Side-chain swaps in a nanobody against a DUF4097 protein

The target is a DUF4097 domain-containing protein from Actinomycetes.

Target sequence: MPAGSHIDARAASAELRTVGRLGDVVFEGAYSQIKVDEAASVRLTAVDGDVAVGRLGGPAEISTARGDIRITEATGGKVVLRTQAGDITVGAAAGVSAALDADTAYGRISNALKNNGTADLDIRATTSHGDITARSL

Starting nanobody, numbered sequentially along the chain: EVQLVESGGGLVQPGGSLRLSCAASGGTVSYIFSGWFRQAPGKEREFVAAIIEDTGLAAYADSVKGRFTISADNSKNTAYLQMNSLKPEDTAVYYCAKTSRNYKADWGQGTLVTVSS

Computed backbone of the complex, before any changes:
Amino acid sequence: MPAGSHIDARAASAELRTVGRLGDVVFEGAYSQIKVDEAASVRLTAVDGDVAVGRLGGPAEISTARGDIRITEATGGKVVLRTQAGDITVGAAAGVSAALDADTAYGRISNALKNNGTADLDIRATTSHGDITARSL
Amino acid sequence: EVQLVESGGGLVQPGGSLRLSCAASGGTVSYIFSGWFRQAPGKEREFVAAIIEDTGLAAYADSVKGRFTISADNSKNTAYLQMNSLKPEDTAVYYCAKTSRNYKADWGQGTLVTVSS
Repeated sequence: MPAGSHIDARAASAELRTVGRLGDVVFEGAYSQIKVDEAASVRLTAVDGDVAVGRLGGPAEISTARGDIRITEATGGKVVLRTQAGDITVGAAAGVSAALDADTAYGRISNALKNNGTADLDIRATTSHGDITARSL
Repeated sequence: EVQLVESGGGLVQPGGSLRLSCAASGGTVSYIFSGWFRQAPGKEREFVAAIIEDTGLAAYADSVKGRFTISADNSKNTAYLQMNSLKPEDTAVYYCAKTSRNYKADWGQGTLVTVSS
């Protein structure tokens, strides 16, 4: 797809895998493994499935009922990650000042983000049964 | 302060049916998911079913597909789990979970379902 392309789709059972740099990606699925290589923003919902984003250029809302959420490199904006059962892992891009507001009932929180007093990246992560890990790259 | 209250559990014979309800009270909350998890003695809590509230897309664990149906009534902030053809292996405490856009992690206290002769 051309750089900056947008996706807005729904499917009951679909694997979403993208390559290249996209603009806004909106996807909802019931049984969906979602892998987005790079996007300016995402709004991703999977009832039962893992969600992975490689490079995230801006805001995100990612929600699962069961599945892990992984962002390899986030660069800024408000990033909201929610699962009921699964682990959440977020990397902040090098040089990005980031903050984490995390909540889990039955898991561990590991926060190794760098923050210089003002956060350019604001991460809110919630799971009930799983670990939350955030670190600067 | 939102509370989730499960109801509808009880003792039932194999092959029977139960309908679980999960009502949210104590505020106005917009939910993304309503779902059910269960925990049998000595086992980890496991996923049963969940539904995307605004579209009706639902997923089920393999062990309950075809026997259980999840639904949601957004006007009542209530999710339902219709459980048919119940088996002894379905015996567990069933927990309702709802994921909100307000970043609240909401779980109920659980309702016991016992399937035995």

All structures here are computer models, and their effects on binding are calculated rather than measured.

The first variant, I52V/R101Y/Y103S, comes out ahead of the starting design in the prediction. Binder Y103 only grazes target R82, whereas the smaller serine hydrogen-bonds to it, lies against R124 and makes a backbone hydrogen bond with T126. R101Y gives up a salt bridge to target E61 but keeps the backbone bond to R82 and removes a positive charge near R43 and R82, plausibly easing repulsion. I52V keeps contact with target E28 and loses T45 and V47. The swaps cannot be credited separately, and all three carry forward as the parent.

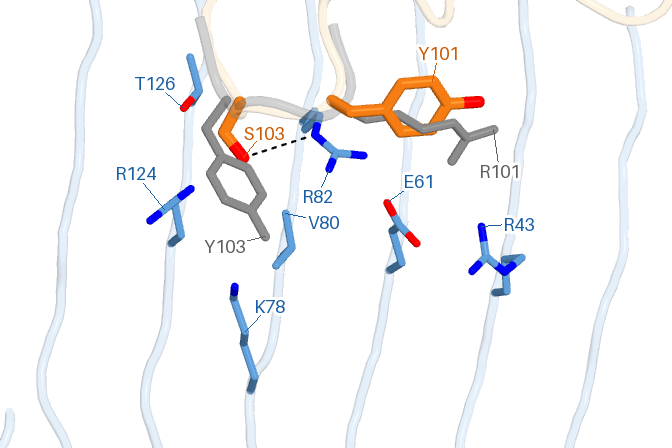
Y103S and R101Y near target E61, R82, R124 and T126, with old side chains gray, new ones orange and target residues blue. Only one of the repeated predictions is pictured each time, with dashes for its possible hydrogen bonds; some don't hold up in repeat predictions, and the text doesn't count them.

A59L/Y101S scores far below the parent, and the model cannot place it reliably on the target. In the parent, binder A59 nestles against target loop residues A30, Y31 and V47, where a branched leucine may fit poorly. Serine could in principle keep the backbone bond from binder position 101 to target R82, so its part is unclear.

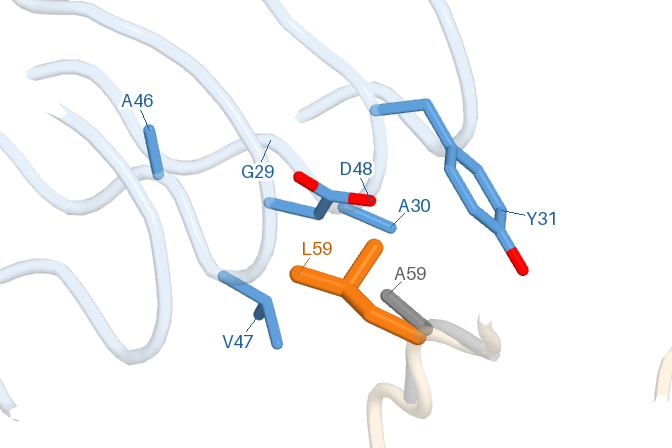
A59L beside target A30, Y31 and V47.

K104G/A105F is strongly disfavored by the calculation, with no dependable binding geometry. Binder K104 has no lasting contact in the parent and A105 only brushes target T126, so lost contacts explain little. Glycine may loosen the CDR3 loop, or the phenyl ring may lack room.

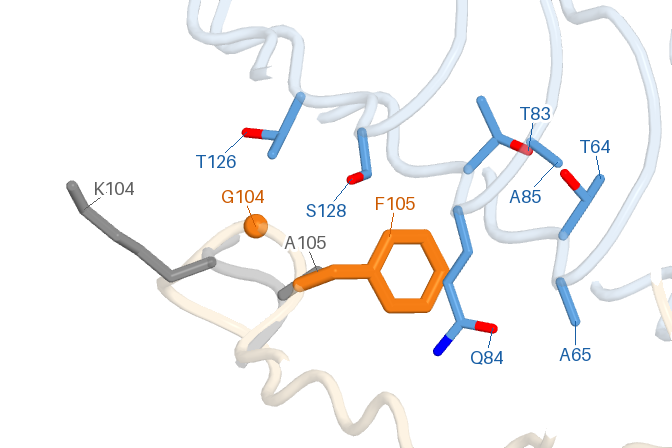
K104G and A105F with target Q84, T126 and S128.

With A50L/L57N/A58F, predicted binding is greatly reduced and the nanobody's placement is uncertain. The parent's L57 covers target A12, E28, G29 and A30, a contact that polar asparagine may not reproduce. The other swaps add bulk where alanines lightly touch the target, at V47 and A65 for position 50 and at A30 and Y31 for position 58.

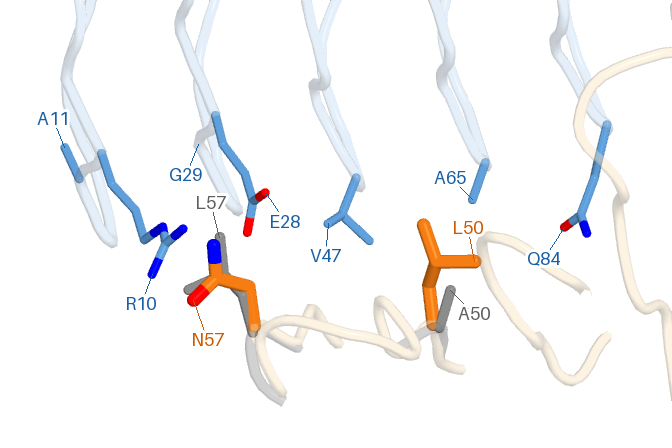
L57N and A50L with target E28, G29, V47 and A65.

L57Y/T99R also comes out far behind, without a trustworthy model of the complex. In the parent, binder T99 rests on target R82 and hydrogen-bonds to Q84. Arginine would bring a long, positive side chain next to R82, a possible source of repulsion, although the larger ring at binder position 57 could also be responsible.

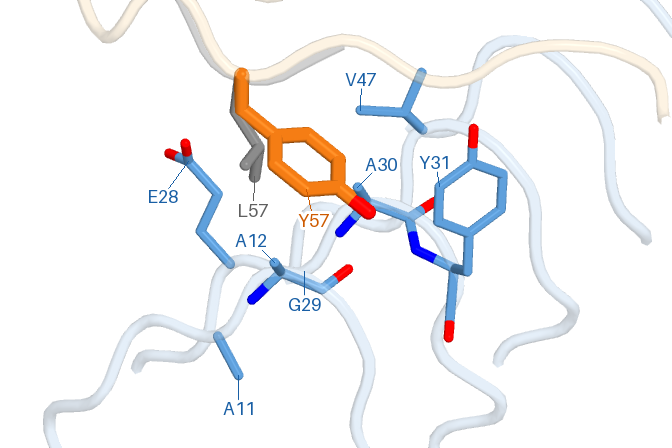
L57Y near target A12, E28, G29 and A30.

The calculation heavily disfavors T99F/S103R/A105L. The nanobody docks differently: F99 lies on target R66 and A85 instead of R82 and Q84, and L105 skims R66. Binder R103 hydrogen-bonds to the backbone of target H129, replacing the serine's bonds to R82 and T126. The larger side chains seem unable, together, to hold CDR3 along its former target strands.

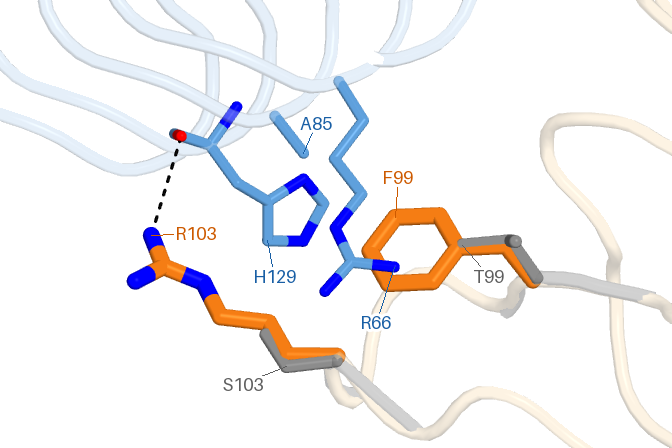
S103R and T99F with target R66, A85 and H129.

A58I/A97Q scores much lower than the parent. Binder A97 lies at the edge of target Q84, but the glutamine hydrogen-bonds to Y31 in a different docking arrangement, and I58 has no stable partner. A new hydrogen bond need not help when the rest of the interface is rearranged.

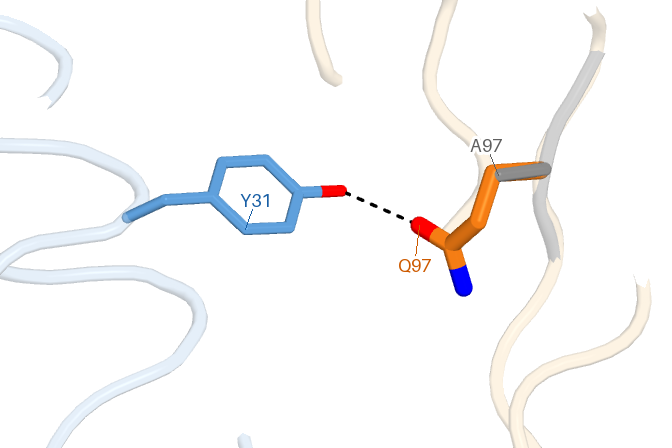
A97Q and target Y31.

Predicted binding falls sharply for F33L/A58M/S100T. The ring of binder F33 spans target T45, V47, S63, T64 and A65, whereas leucine just reaches V47. Neither M58 nor T100 holds a contact, and binder W107 loses its hydrogen bond to target S128 and its contact with H129. Losing the broad aromatic face is a likely cause, though it is not tested alone.

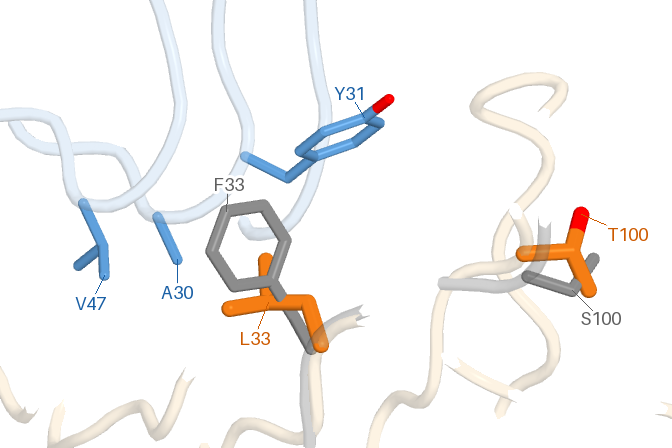
F33L and S100T with target A30, Y31 and V47.

T55Q/A59Y/S103W lands far behind in the prediction, and no convincing arrangement emerges. Tryptophan would replace a small hydrogen-bonding serine beside target R82 and R124, and tyrosine an alanine against A30, Y31 and V47, so crowding is plausible at both sites. T55Q also lengthens a side chain that hydrogen-bonds to target E28.

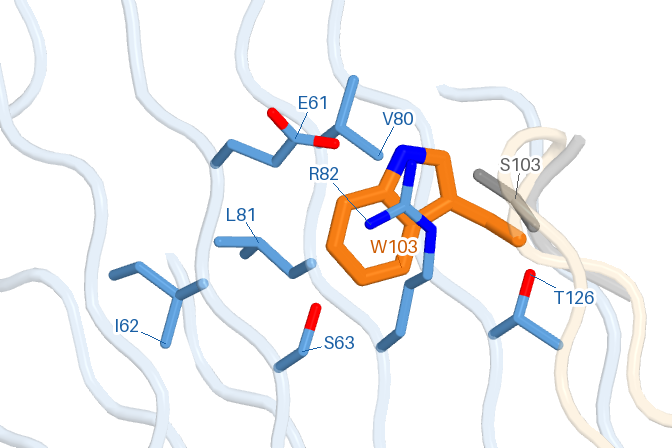
S103W near target V80, R82 and T126.

I32F/A50Q/S100N likewise scores far below the parent and cannot be docked with confidence. Binder I32 leans on target R82, while A50 and S100 make only glancing contacts. A polar glutamine may be unwelcome beside target V47 and A65, but the contacts do not single out a cause.

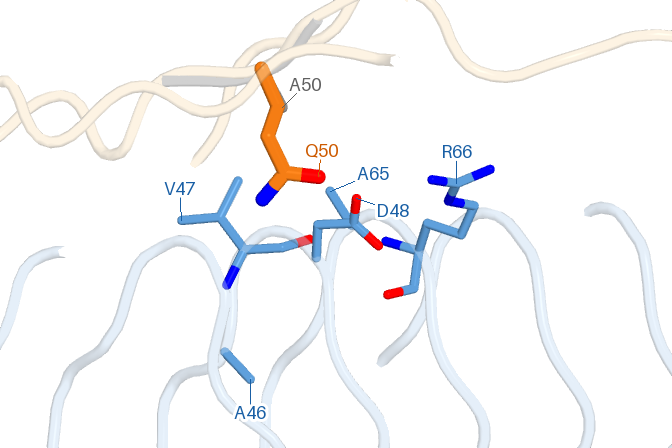
A50Q near target V47, A65 and R66.

I32V/T55A/Y101K greatly reduces predicted binding, leaving the geometry unresolved. Lysine restores a positive charge at position 101 near target R82, consistent with the repulsion suspected for the original arginine. The other swaps shorten side chains that touch target R82, R10 and E28, and alanine cannot make the threonine's hydrogen bond to E28.

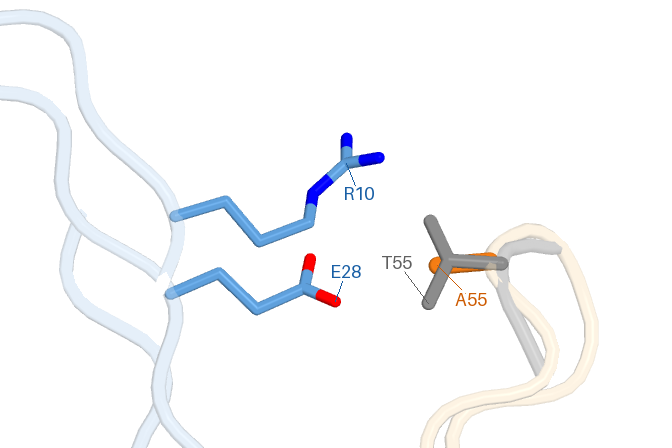
T55A with target R10 and E28.

I32L/T55L/S103Y leaves predicted binding about unchanged, and the parent is kept. Binder L32 still meets target R82, but L55 lacks the hydrogen bond to E28 and Y103 keeps none of the serine's contacts. The nanobody shifts, moving its F33 off target T45 and V47 and onto R82, T83 and Q84. This may offset the losses, and it suggests that neither T55 nor S103 is indispensable.

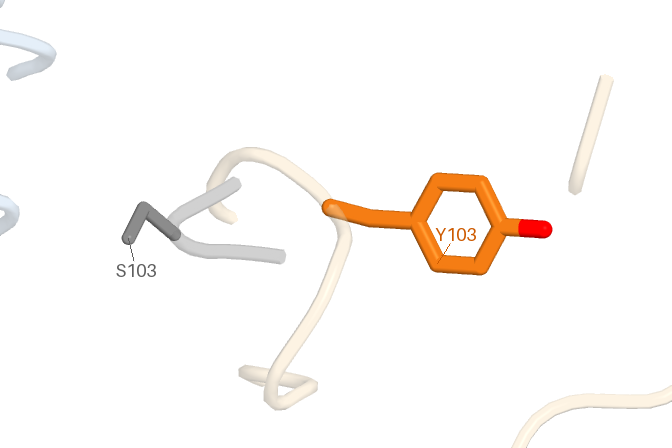
The binder swap S103Y.

A59M/A97S scores roughly level with the parent and is not carried forward. In a different docking arrangement, methionine stretches across target E28, G29, A30, T45, A46 and V47, while S97 makes no persistent contact. Position 59 can therefore take a larger residue, perhaps because methionine is flexible and unbranched, but the wider contact brings this pair no net gain.

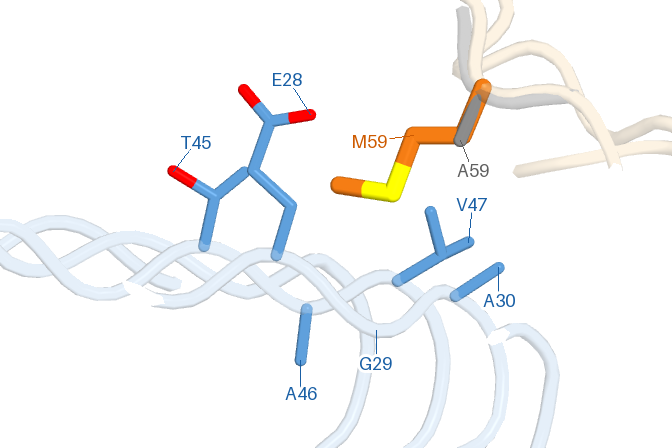
A59M with target E28, A30, T45 and V47.

I32L/F33L/T99I is disfavored by a wide margin in the calculation. The nanobody again sits differently, with L32 on target A65, R66 and Q84, L33 on V47 and D48, and I99 on R66. Isoleucine has no hydroxyl to offer target Q84. Since I32L appears earlier in a variant with no net loss, suspicion falls more on the missing F33 ring and T99 hydroxyl.

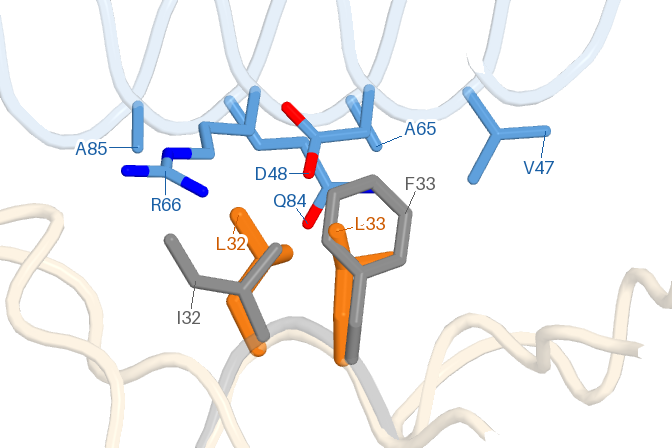
F33L and I32L with target V47, D48, R66 and Q84.

T55I/A58G improves predicted binding and becomes the new parent. Isoleucine stays against target E28 while giving up the hydrogen bond there and the contact with R10. Binder G58 makes a backbone hydrogen bond to target Y31, which alanine only brushes; glycine's small size and flexibility may permit the closer approach. The nanobody shifts, and its F33 again trades target T45 and V47 for R82, T83 and Q84, while its F37 leaves Q84. The same F33 move accompanies an unchanged result earlier, so it may not account for the gain, and neither swap is tested alone.

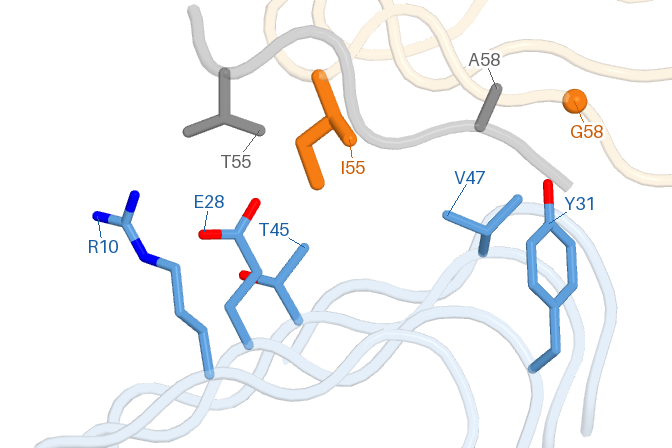
T55I and A58G with target R10, E28 and Y31.

The best design overall is I52V/T55I/A58G/R101Y/Y103S, which comes out far ahead of the start in the prediction and has a confidently modelled interface.

Final sequence: EVQLVESGGGLVQPGGSLRLSCAASGGTVSYIFSGWFRQAPGKEREFVAAIVEDIGLGAYADSVKGRFTISADNSKNTAYLQMNSLKPEDTAVYYCAKTSYNSKADWGQGTLVTVSS

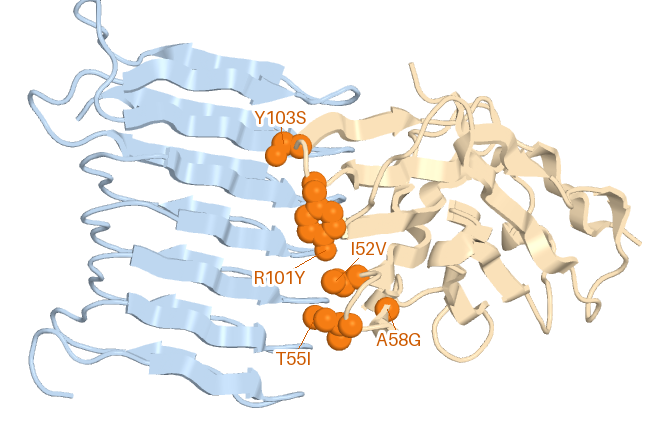
The final complex, with the target pale blue, the binder pale orange and the side chains that differ from the start as orange spheres.

The predictions favor a binder that combines aromatic packing with backbone hydrogen bonds. Binder F33 lays a broad ring over target S63 to A65 and R82 to Q84, and both variants with leucine there fare poorly. In CDR3, the preferred pattern is a small hydroxyl side chain at 99 for target Q84, an uncharged tyrosine at 101 beside R82 and, less strictly, serine at 103 for R82 and T126. Framework residues F37, R45, F47 and W107, never varied here, cover target R66, A85, Y106, S128 and H129.

In CDR2, the calculation favors aliphatic side chains at 52, 55 and 57 against target E28, Y31 and V47, with glycine at 58 and alanine sufficient at 59. It argues against positive charge near target R82, bulk at binder positions 50, 58, 99 and 105, and leucine or tyrosine at 59, although each of these cautions is inferred from swaps made in combination.